Scientist: The target is a halobacterial Hsp20/alpha crystallin family protein, and its site mixes hydrophobic side chains, acidic groups and strand backbone. How does a nanobody cover the greasy parts while satisfying the polar ones?

The target sequence is MPSTAPQTFSLPTRVVHEPEADRFSVVVETRGATLEDITVAVGSQTIRLEVDGLMQHVDEFVPPSPERSFGDDRQAHYHNGILTISVETVPRRD

The starting nanobody is EVQLVESGGGLVQPGGSLRLSCTTSTSGGTIVMQGWYRQAPGKQRELVASIDTGGLTVYADSMKGRFTISRDNARNTVFLEMNNLTTEDTAVYYCNAKLLYPSGKYEIYWGQGTQVTVSS

Modelled complex:
């Protein structure tokens, strides 16, 4: 069904791209949302960030170029309300 | 019905290691994330680590590479390898699972907890 779902509160996010290290990072301020209410889904062409609750918010992040995809080295760390998602970027296959 | 079965807790000496496991069974919904939290007496429950079905791991920074989360995708089983344990790691460890239902809603389910005690 379409995007008629309730609007979510937007968490502050920041993208950091490190092309020399082949890393793509999303830094998320979780603020009042508990970490367990945040869903992160990493695929080869998207990083989706959803906040569960009364209002749903979905942010999508794509690789830095059409010739790159997100690789399998996928890590995140959580500290003092900051969730940092870090994924490798690799040459796109097919 | 969703059922989470934890195992692997126990008593260990400082510097020791433990491996926790948790199997989630469900008759509905799709598991999208599984994780481990802990709660020490008098403290709030805190994240230890989580892992989604795409292999993204999330660690609380305080775990600093001592703990490793992993998942057996075929069996919906999540593991926590805990190394170089100290008395500060003594807590009840809970697994959880987040499921996505066809309605678009997420639901979080918790296990009953397994005690980890680090003591001489």
């Amino acid at each position: 069904m379409p995007s008629t779902a309730p609007q979510t509160f937007s968490l502050p996010t920041r993208v950091v791209h490190e092309p020399e290290a082949d890393r793509f990072s999303v830094v998320v301020e979780t603020r009042g949302a508990t970490l367990e209410d945040i869903t992160v889904a990493v695929g080869s062409q998207t990083i989706r960030l959803e906040v569960d609750g009364l209002m749903q918010h979905v942010d999508e992040f794509v690789p830095p170029s059409p010739e790159r995809s997100f690789g399998d080295d996928r890590q995140a760390h959580y500290h003092n309300g900051i969730l940092t998602i870090s994924v490798e970027t690799v040459p796109r296959r097919d | 019905e969703v059922q989470l079965v934890e195992s692997g807790g126990g008593l260990v000496q400082p510097g020791g290691s433990l491996r926790l496991s948790c199997t989630t069974s469900t008759s509905g919904g799709t598991i999208v994330m599984q994780g481990w939290y802990r709660q020490a007496p008098g403290k709030q429950r805190e994240l230890v680590a989580s892992i989604d079905t795409g292999g993204l791991t999330v660690y609380a920074d305080s775990m600093k590479g001592r703990f490793t989360i992993s998942r057996d995708n075929a069996r919906n089983t999540v593991f926590l390898e805990m190394n170089n344990l100290t008395t500060e790691d003594t807590a009840v460890y809970y697994c959880n699972a987040k499921l996505l239902y066809p309605s678009g809603k997420y639901e979080i389910y918790w296990g009953q907890g397994t005690q980890v005690t680090v003591s001489s």

Colleague: Every structure and outcome here is a model's prediction, so experiments might show something different. Numbering runs sequentially along each chain, without an antibody scheme.

At the start, the binder's CDR2 lies along a target strand, with Thr57, Tyr59 and framework Asp61 making backbone hydrogen bonds to target Ala76 and Tyr78. Binder Leu56 rests against target Val40, Val42, Arg74 and Gln75, while CDR3 meets the acidic residues. Both chains have an Asp52.

Scientist: The first candidate puts serine in place of Thr53 and leucine in place of Thr57, both in the binder's CDR2. What happens?

Colleague: It is predicted to bind much more tightly and becomes the running best. Position 53 has no stable contact either way. Leu57 keeps threonine's backbone bond to target Ala76 and adds one to Arg74, while binder Leu56 now also reaches Ala76. Better strand pairing may explain the gain, though neither edit can claim it alone.

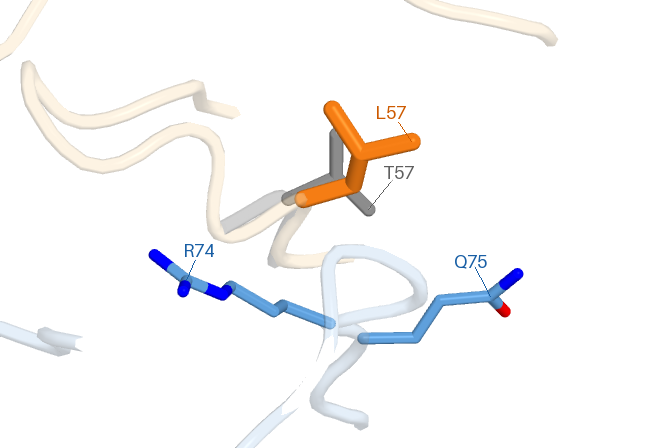
Leucine in place of Thr57 near target Arg74 and Gln75, with the old side chain gray, the new one orange and target residues blue. Here and below, any dashes link polar atoms that lie close in one sampled model; the discussion ignores those that don't recur across predictions.

Scientist: What about arginine in place of Met33, in CDR1, with asparagine in place of Leu56?

Colleague: That is a large predicted loss, with no dependable binding arrangement. Met33 only grazes target Ile38, but Leu56 sits against Val40 and Val42, where a polar amide is probably a poor substitute. The arginine may also contribute.

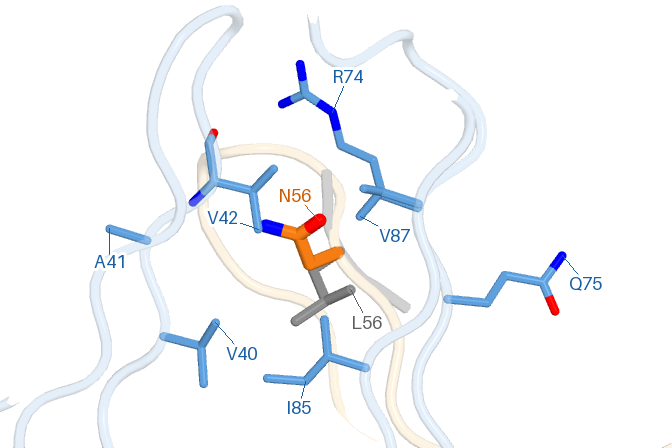
Asparagine in place of Leu56, overlaid on the earlier pose, near target Val40, Val42 and Arg74.

Scientist: And phenylalanine in place of Leu56, alone?

Colleague: This candidate is predicted to bind far more weakly, and it cannot be placed reliably. Phenylalanine is hydrophobic too, so leucine's fit between the target's valines and its Arg74 to Ala76 stretch seems to depend on size and shape as well.

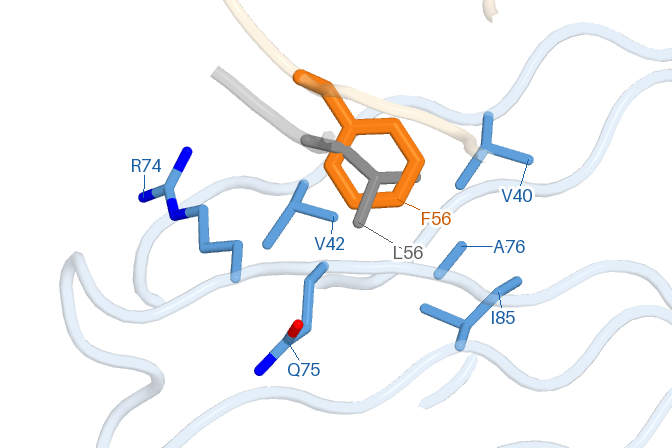
Phenylalanine in place of Leu56, near target Val40, Val42 and Ala76.

Scientist: How does phenylalanine in place of Val58, also in CDR2, fare?

Colleague: The predicted loss is large, and the complex is uncertain. Val58 leans on target Ala76, between binder residues that hydrogen-bond to the target strand. A ring there may be too bulky to let the backbones meet.

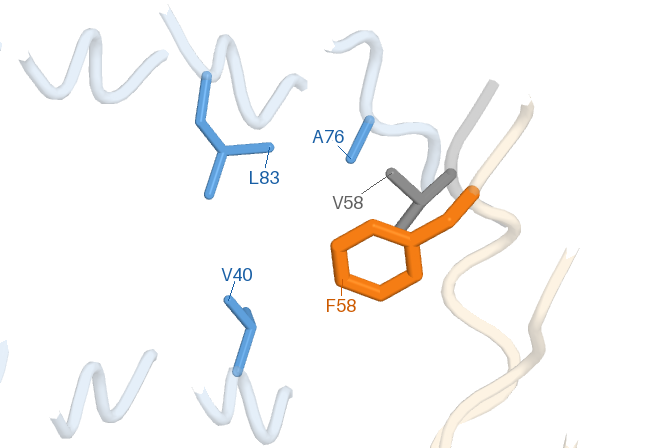
Phenylalanine in place of Val58, near target Val40, Ala76 and Leu83.

Scientist: Suppose we have tyrosine in place of Met33 and tryptophan in place of Val58?

Colleague: The pair is predicted to bind much more weakly. Tyr33 only brushes target Glu36 and Ile38. Trp58 reaches beyond Ala76 to target Leu35, Val40 and Leu83, but binder Tyr59 and Asp61 lose their backbone bonds to Tyr78, and Asp61 leaves His79. The extra hydrophobic contact seems to come at the expense of strand pairing.

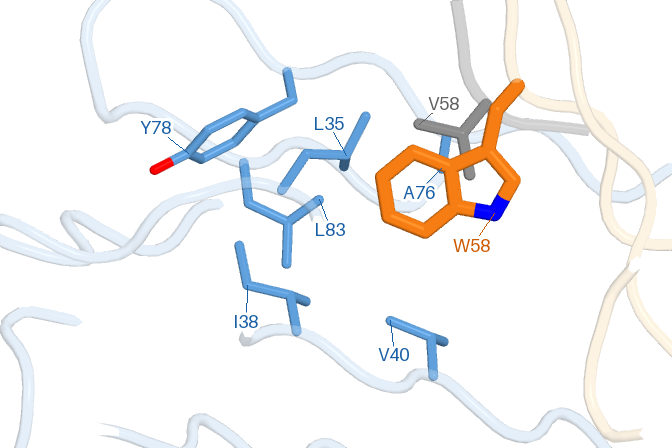
Tryptophan in place of Val58, near target Leu35, Val40, Ala76 and Leu83.

Scientist: What comes of aspartate in place of Leu56, with phenylalanine in place of Tyr106 in CDR3?

Colleague: A large predicted loss, without a trustworthy pose. Aspartate would bring charge against the target's valines, and phenylalanine lacks the hydroxyl that Tyr106 can offer for its hydrogen bond to target Glu50. Either could be costly.

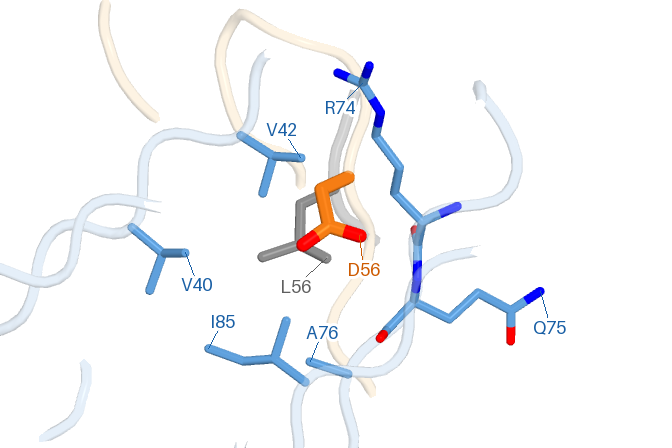
Aspartate in place of Leu56, overlaid on the earlier pose, near target Val40, Val42 and Arg74.

Scientist: And leucine in place of the binder's Asp52, in CDR2, with isoleucine in place of Leu57?

Colleague: Binding is predicted to be far weaker. Leu52 settles against target Val40, which aspartate only skims, but Ile57 keeps the backbone bond to Ala76 and loses the one to Arg74. Binder Leu56 also slips off Val42, and binder Lys98 loses its bond to the Ile38 backbone. Those losses apparently outweigh the new packing.

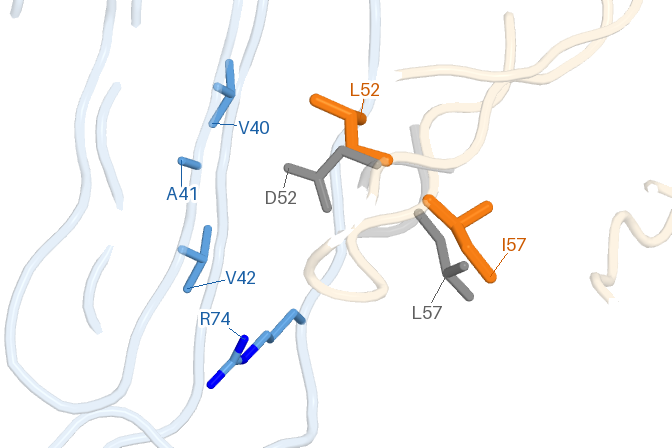
Isoleucine in place of Leu57 and leucine in place of binder Asp52, near target Val40, Val42 and Arg74.

Scientist: What of serine in place of Leu56 and proline in place of Val58?

Colleague: They bring a large predicted loss and leave the pose in doubt. Serine would cover little of the target surface under Leu56, and proline could distort the binder strand beside target Ala76.

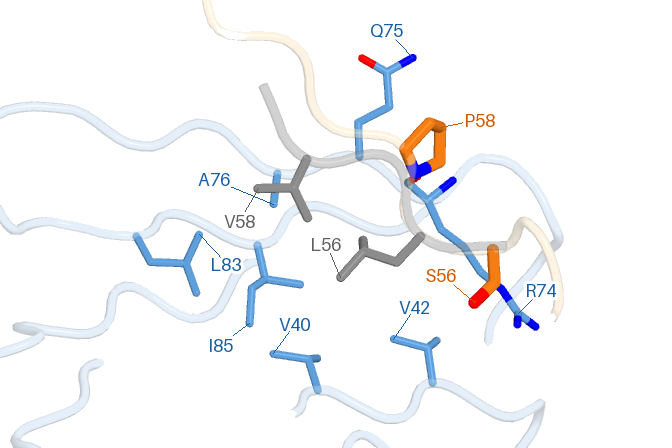
Serine in place of Leu56 and proline in place of Val58, overlaid on the earlier pose, near target Val40, Val42 and Ala76.

Scientist: Take glutamate in place of Leu57 and histidine in place of Tyr106.

Colleague: That candidate is predicted to bind much more weakly. Glu57 retains the backbone bond to target Ala76 but not to Arg74. His106 touches and hydrogen-bonds to target Asp52, giving up tyrosine's contact with Thr39 and bond to Glu50. The shorter ring may lack the reach, although both positions lose something.

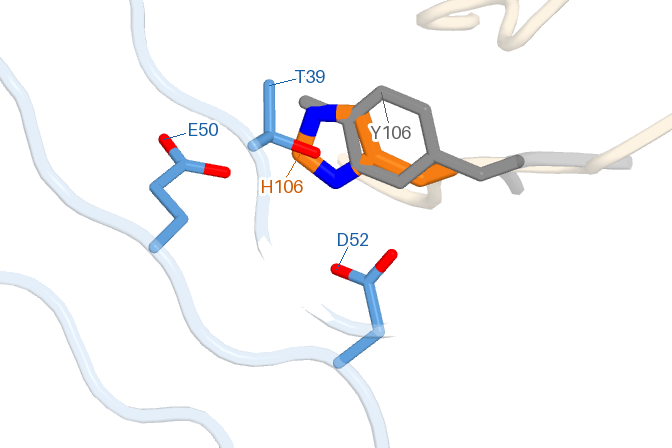
Histidine in place of Tyr106, near target Thr39, Glu50 and Asp52.

Scientist: How about tyrosine in place of Lys98, in CDR3?

Colleague: On its own it gives a large predicted loss, and no convincing complex emerges. Lys98 hydrogen-bonds to target Thr39 and the backbone of Glu36 and Ile38, and forms a salt bridge with target Asp52. A neutral ring probably cannot replace a flexible, positively charged donor among those oxygens.

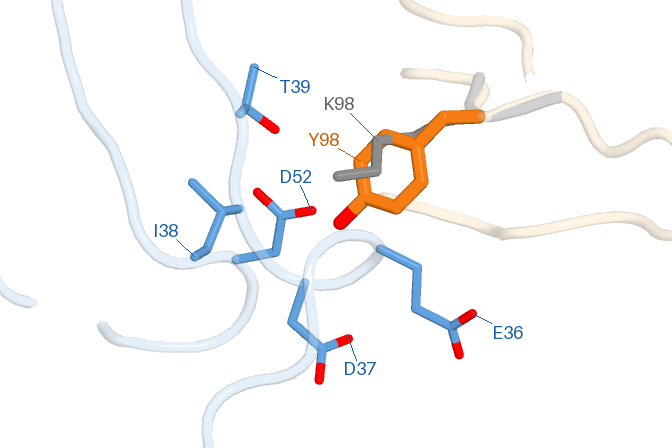
Tyrosine in place of Lys98, overlaid on the earlier pose, near target Glu36, Ile38, Thr39 and Asp52.

Scientist: And phenylalanine in place of Leu57?

Colleague: It is predicted to bind more weakly, a clear but more moderate loss. The backbone bonds to target Arg74 and Ala76 both survive, so the contacts do not explain the difference.

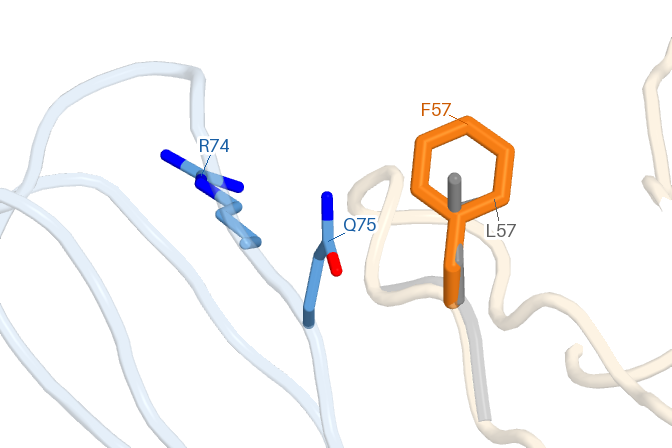
Phenylalanine in place of Leu57, near target Arg74 and Gln75.

Scientist: What does proline in place of Tyr59, in CDR2, do?

Colleague: The result is a large predicted loss, with no reliable placement. Tyr59 pairs through its backbone with target Ala76 and Tyr78. Proline has no amide hydrogen to donate, so it probably interrupts that pairing.

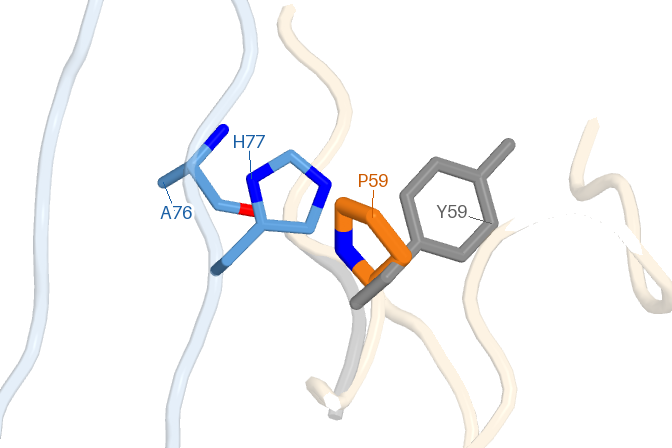
Proline in place of Tyr59, overlaid on the earlier pose, near target Ala76 and His77.

Scientist: What about tryptophan in place of Val58 together with histidine in place of Tyr106?

Colleague: Much weaker binding is predicted, and the arrangement is uncertain. In earlier candidates, Trp58 accompanies lost pairing with target Tyr78, and His106 misses target Glu50. Both problems may recur here.

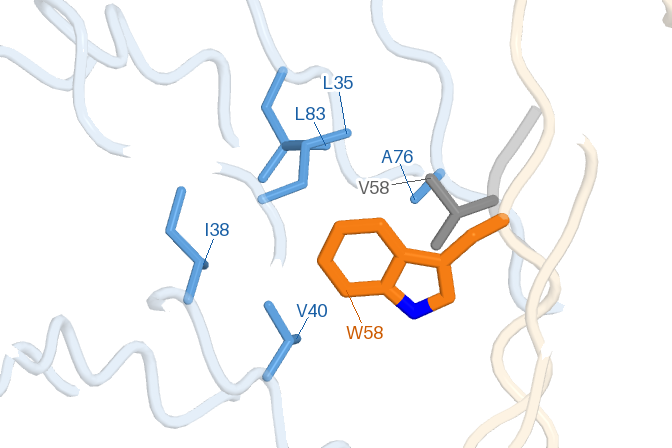
Tryptophan in place of Val58, near target Leu35, Val40, Ala76 and Leu83.

Scientist: And alanine in place of Gly55, in CDR2, with proline in place of Val58?

Colleague: This is a large predicted loss, with no settled pose. Gly55 only just meets target Arg74, but may allow a turn that alanine resists. Proline could again bend the strand facing target Ala76, and the effects cannot be separated.

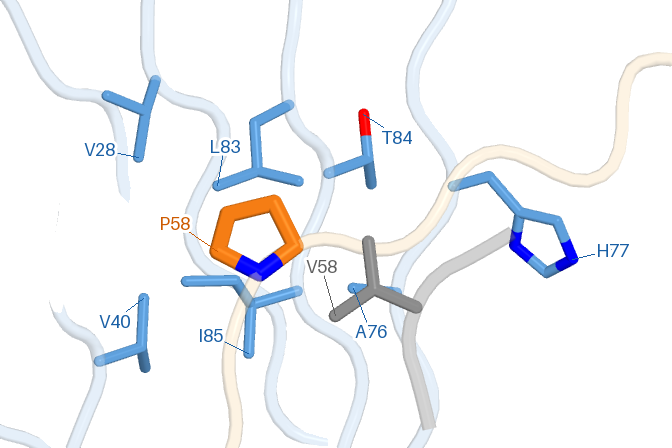
Proline in place of Val58, overlaid on the earlier pose, near target Val40, Ala76 and Leu83.

Scientist: How does leucine in place of binder Asp52 do with threonine in place of Leu57?

Colleague: It is predicted to bind far more weakly. Leu52 meets target Val40, and binder Met33, Leu47 and Val58 gain contacts with Glu36, Tyr78 and Leu35, respectively. Yet position 57 loses its backbone bond to Arg74, and Lys98 its bond to Ile38. Both candidates with Leu52 lose those bonds, but both also alter position 57, so the cause stays open.

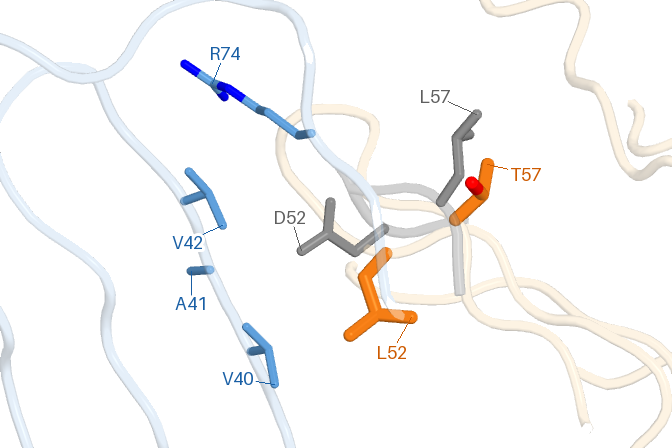
Threonine in place of Leu57 and leucine in place of binder Asp52, near target Val40, Val42 and Arg74.

Scientist: Consider glutamate in place of Leu56 and phenylalanine in place of Tyr59.

Colleague: The predicted loss is large, and no pose is credible. Phenylalanine should still allow Tyr59's backbone bonds, so the likelier cause is glutamate's charge against target Val40 and Val42, though that is an inference.

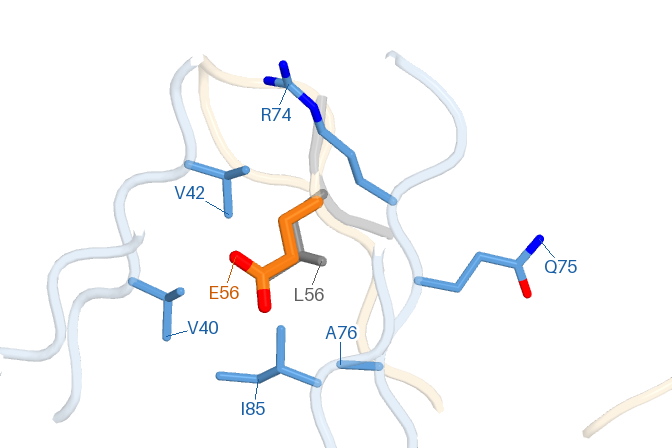
Glutamate in place of Leu56, overlaid on the earlier pose, near target Val40, Val42 and Arg74.

Scientist: And methionine in place of binder Asp52?

Colleague: That candidate is predicted to bind much more tightly and becomes the running best, keeping Ser53 and Leu57. Aspartate hardly meets target Val40, Ala41 and Val42, whereas Met52 nestles against Leu35 and Val40. Binder Ser53 gains contact with Ala41 and a backbone bond to Val42, and binder Leu47 reaches Tyr78. Replacing a charge with a flexible hydrophobic chain probably suits this patch, and methionine reaches Leu35 where leucine does not.

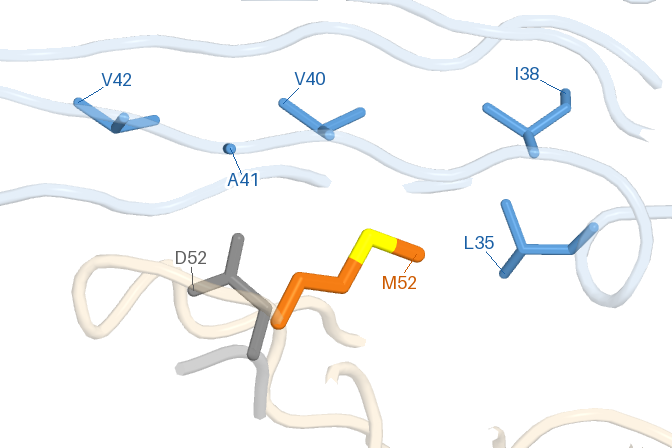
Methionine in place of binder Asp52, near target Leu35, Val40 and Val42.

Scientist: What about histidine in place of Leu56 and isoleucine in place of Val58?

Colleague: Against the new running best, it is a large predicted loss, with no dependable pose. Leu56 now touches target Ile85 as well, and a polar ring probably fits that hydrophobic spot poorly. Isoleucine could also crowd target Ala76.

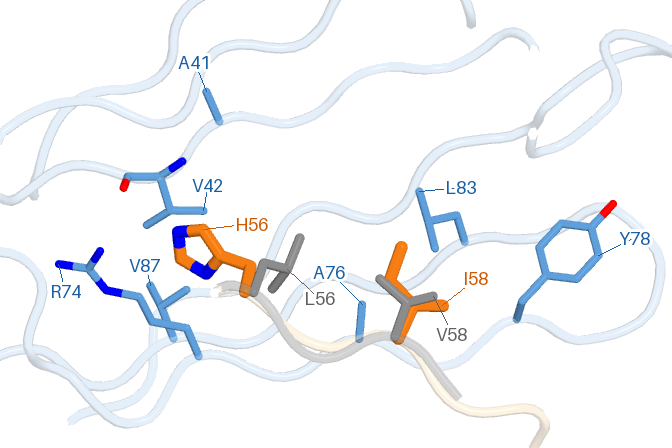
Histidine in place of Leu56 and isoleucine in place of Val58, overlaid on the earlier pose, near target Val42, Arg74 and Ala76.

Scientist: Which design comes out best overall?

Colleague: The one with Met52, Ser53 and Leu57. It is predicted to bind much more tightly than the start, with a confidently modelled interface.

Its sequence is EVQLVESGGGLVQPGGSLRLSCTTSTSGGTIVMQGWYRQAPGKQRELVASIMSGGLLVYADSMKGRFTISRDNARNTVFLEMNNLTTEDTAVYYCNAKLLYPSGKYEIYWGQGTQVTVSS

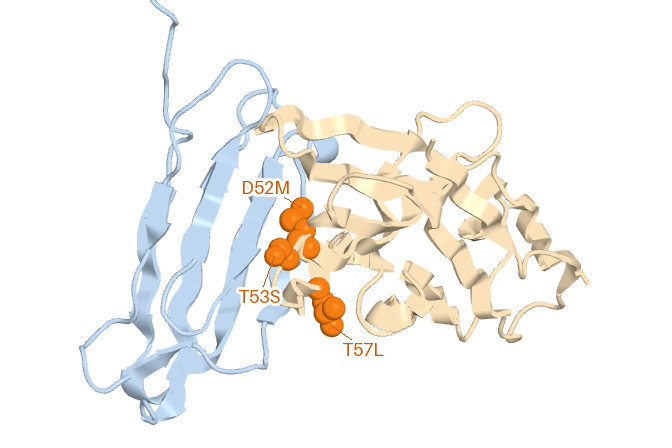
The whole final complex, with the target pale blue, the binder pale orange and side chains that differ from the start as orange spheres.

Scientist: So what does this target want from a binder?

Colleague: The predictions favor backbone pairing on both sides of a hydrophobic patch. Binder Leu57, Tyr59 and Asp61 pair with target Arg74, Ala76 and Tyr78, while Ser53 pairs with Val40 and Val42. Between those strands, they favor flexible methionine at binder position 52, leucine at 56 and compact valine at 58. In CDR3, they favor positively charged Lys98 by target Asp52 and the nearby backbone oxygens, and Tyr106 reaching Glu50, though that tyrosine is only ever changed alongside another residue.

They argue against aromatic rings at binder positions 56 to 58, proline in the pairing strand and, less certainly because those edits come in pairs, polar or charged side chains at 56. Extra hydrophobic contact appears to pay only when the backbone hydrogen bonds stay intact.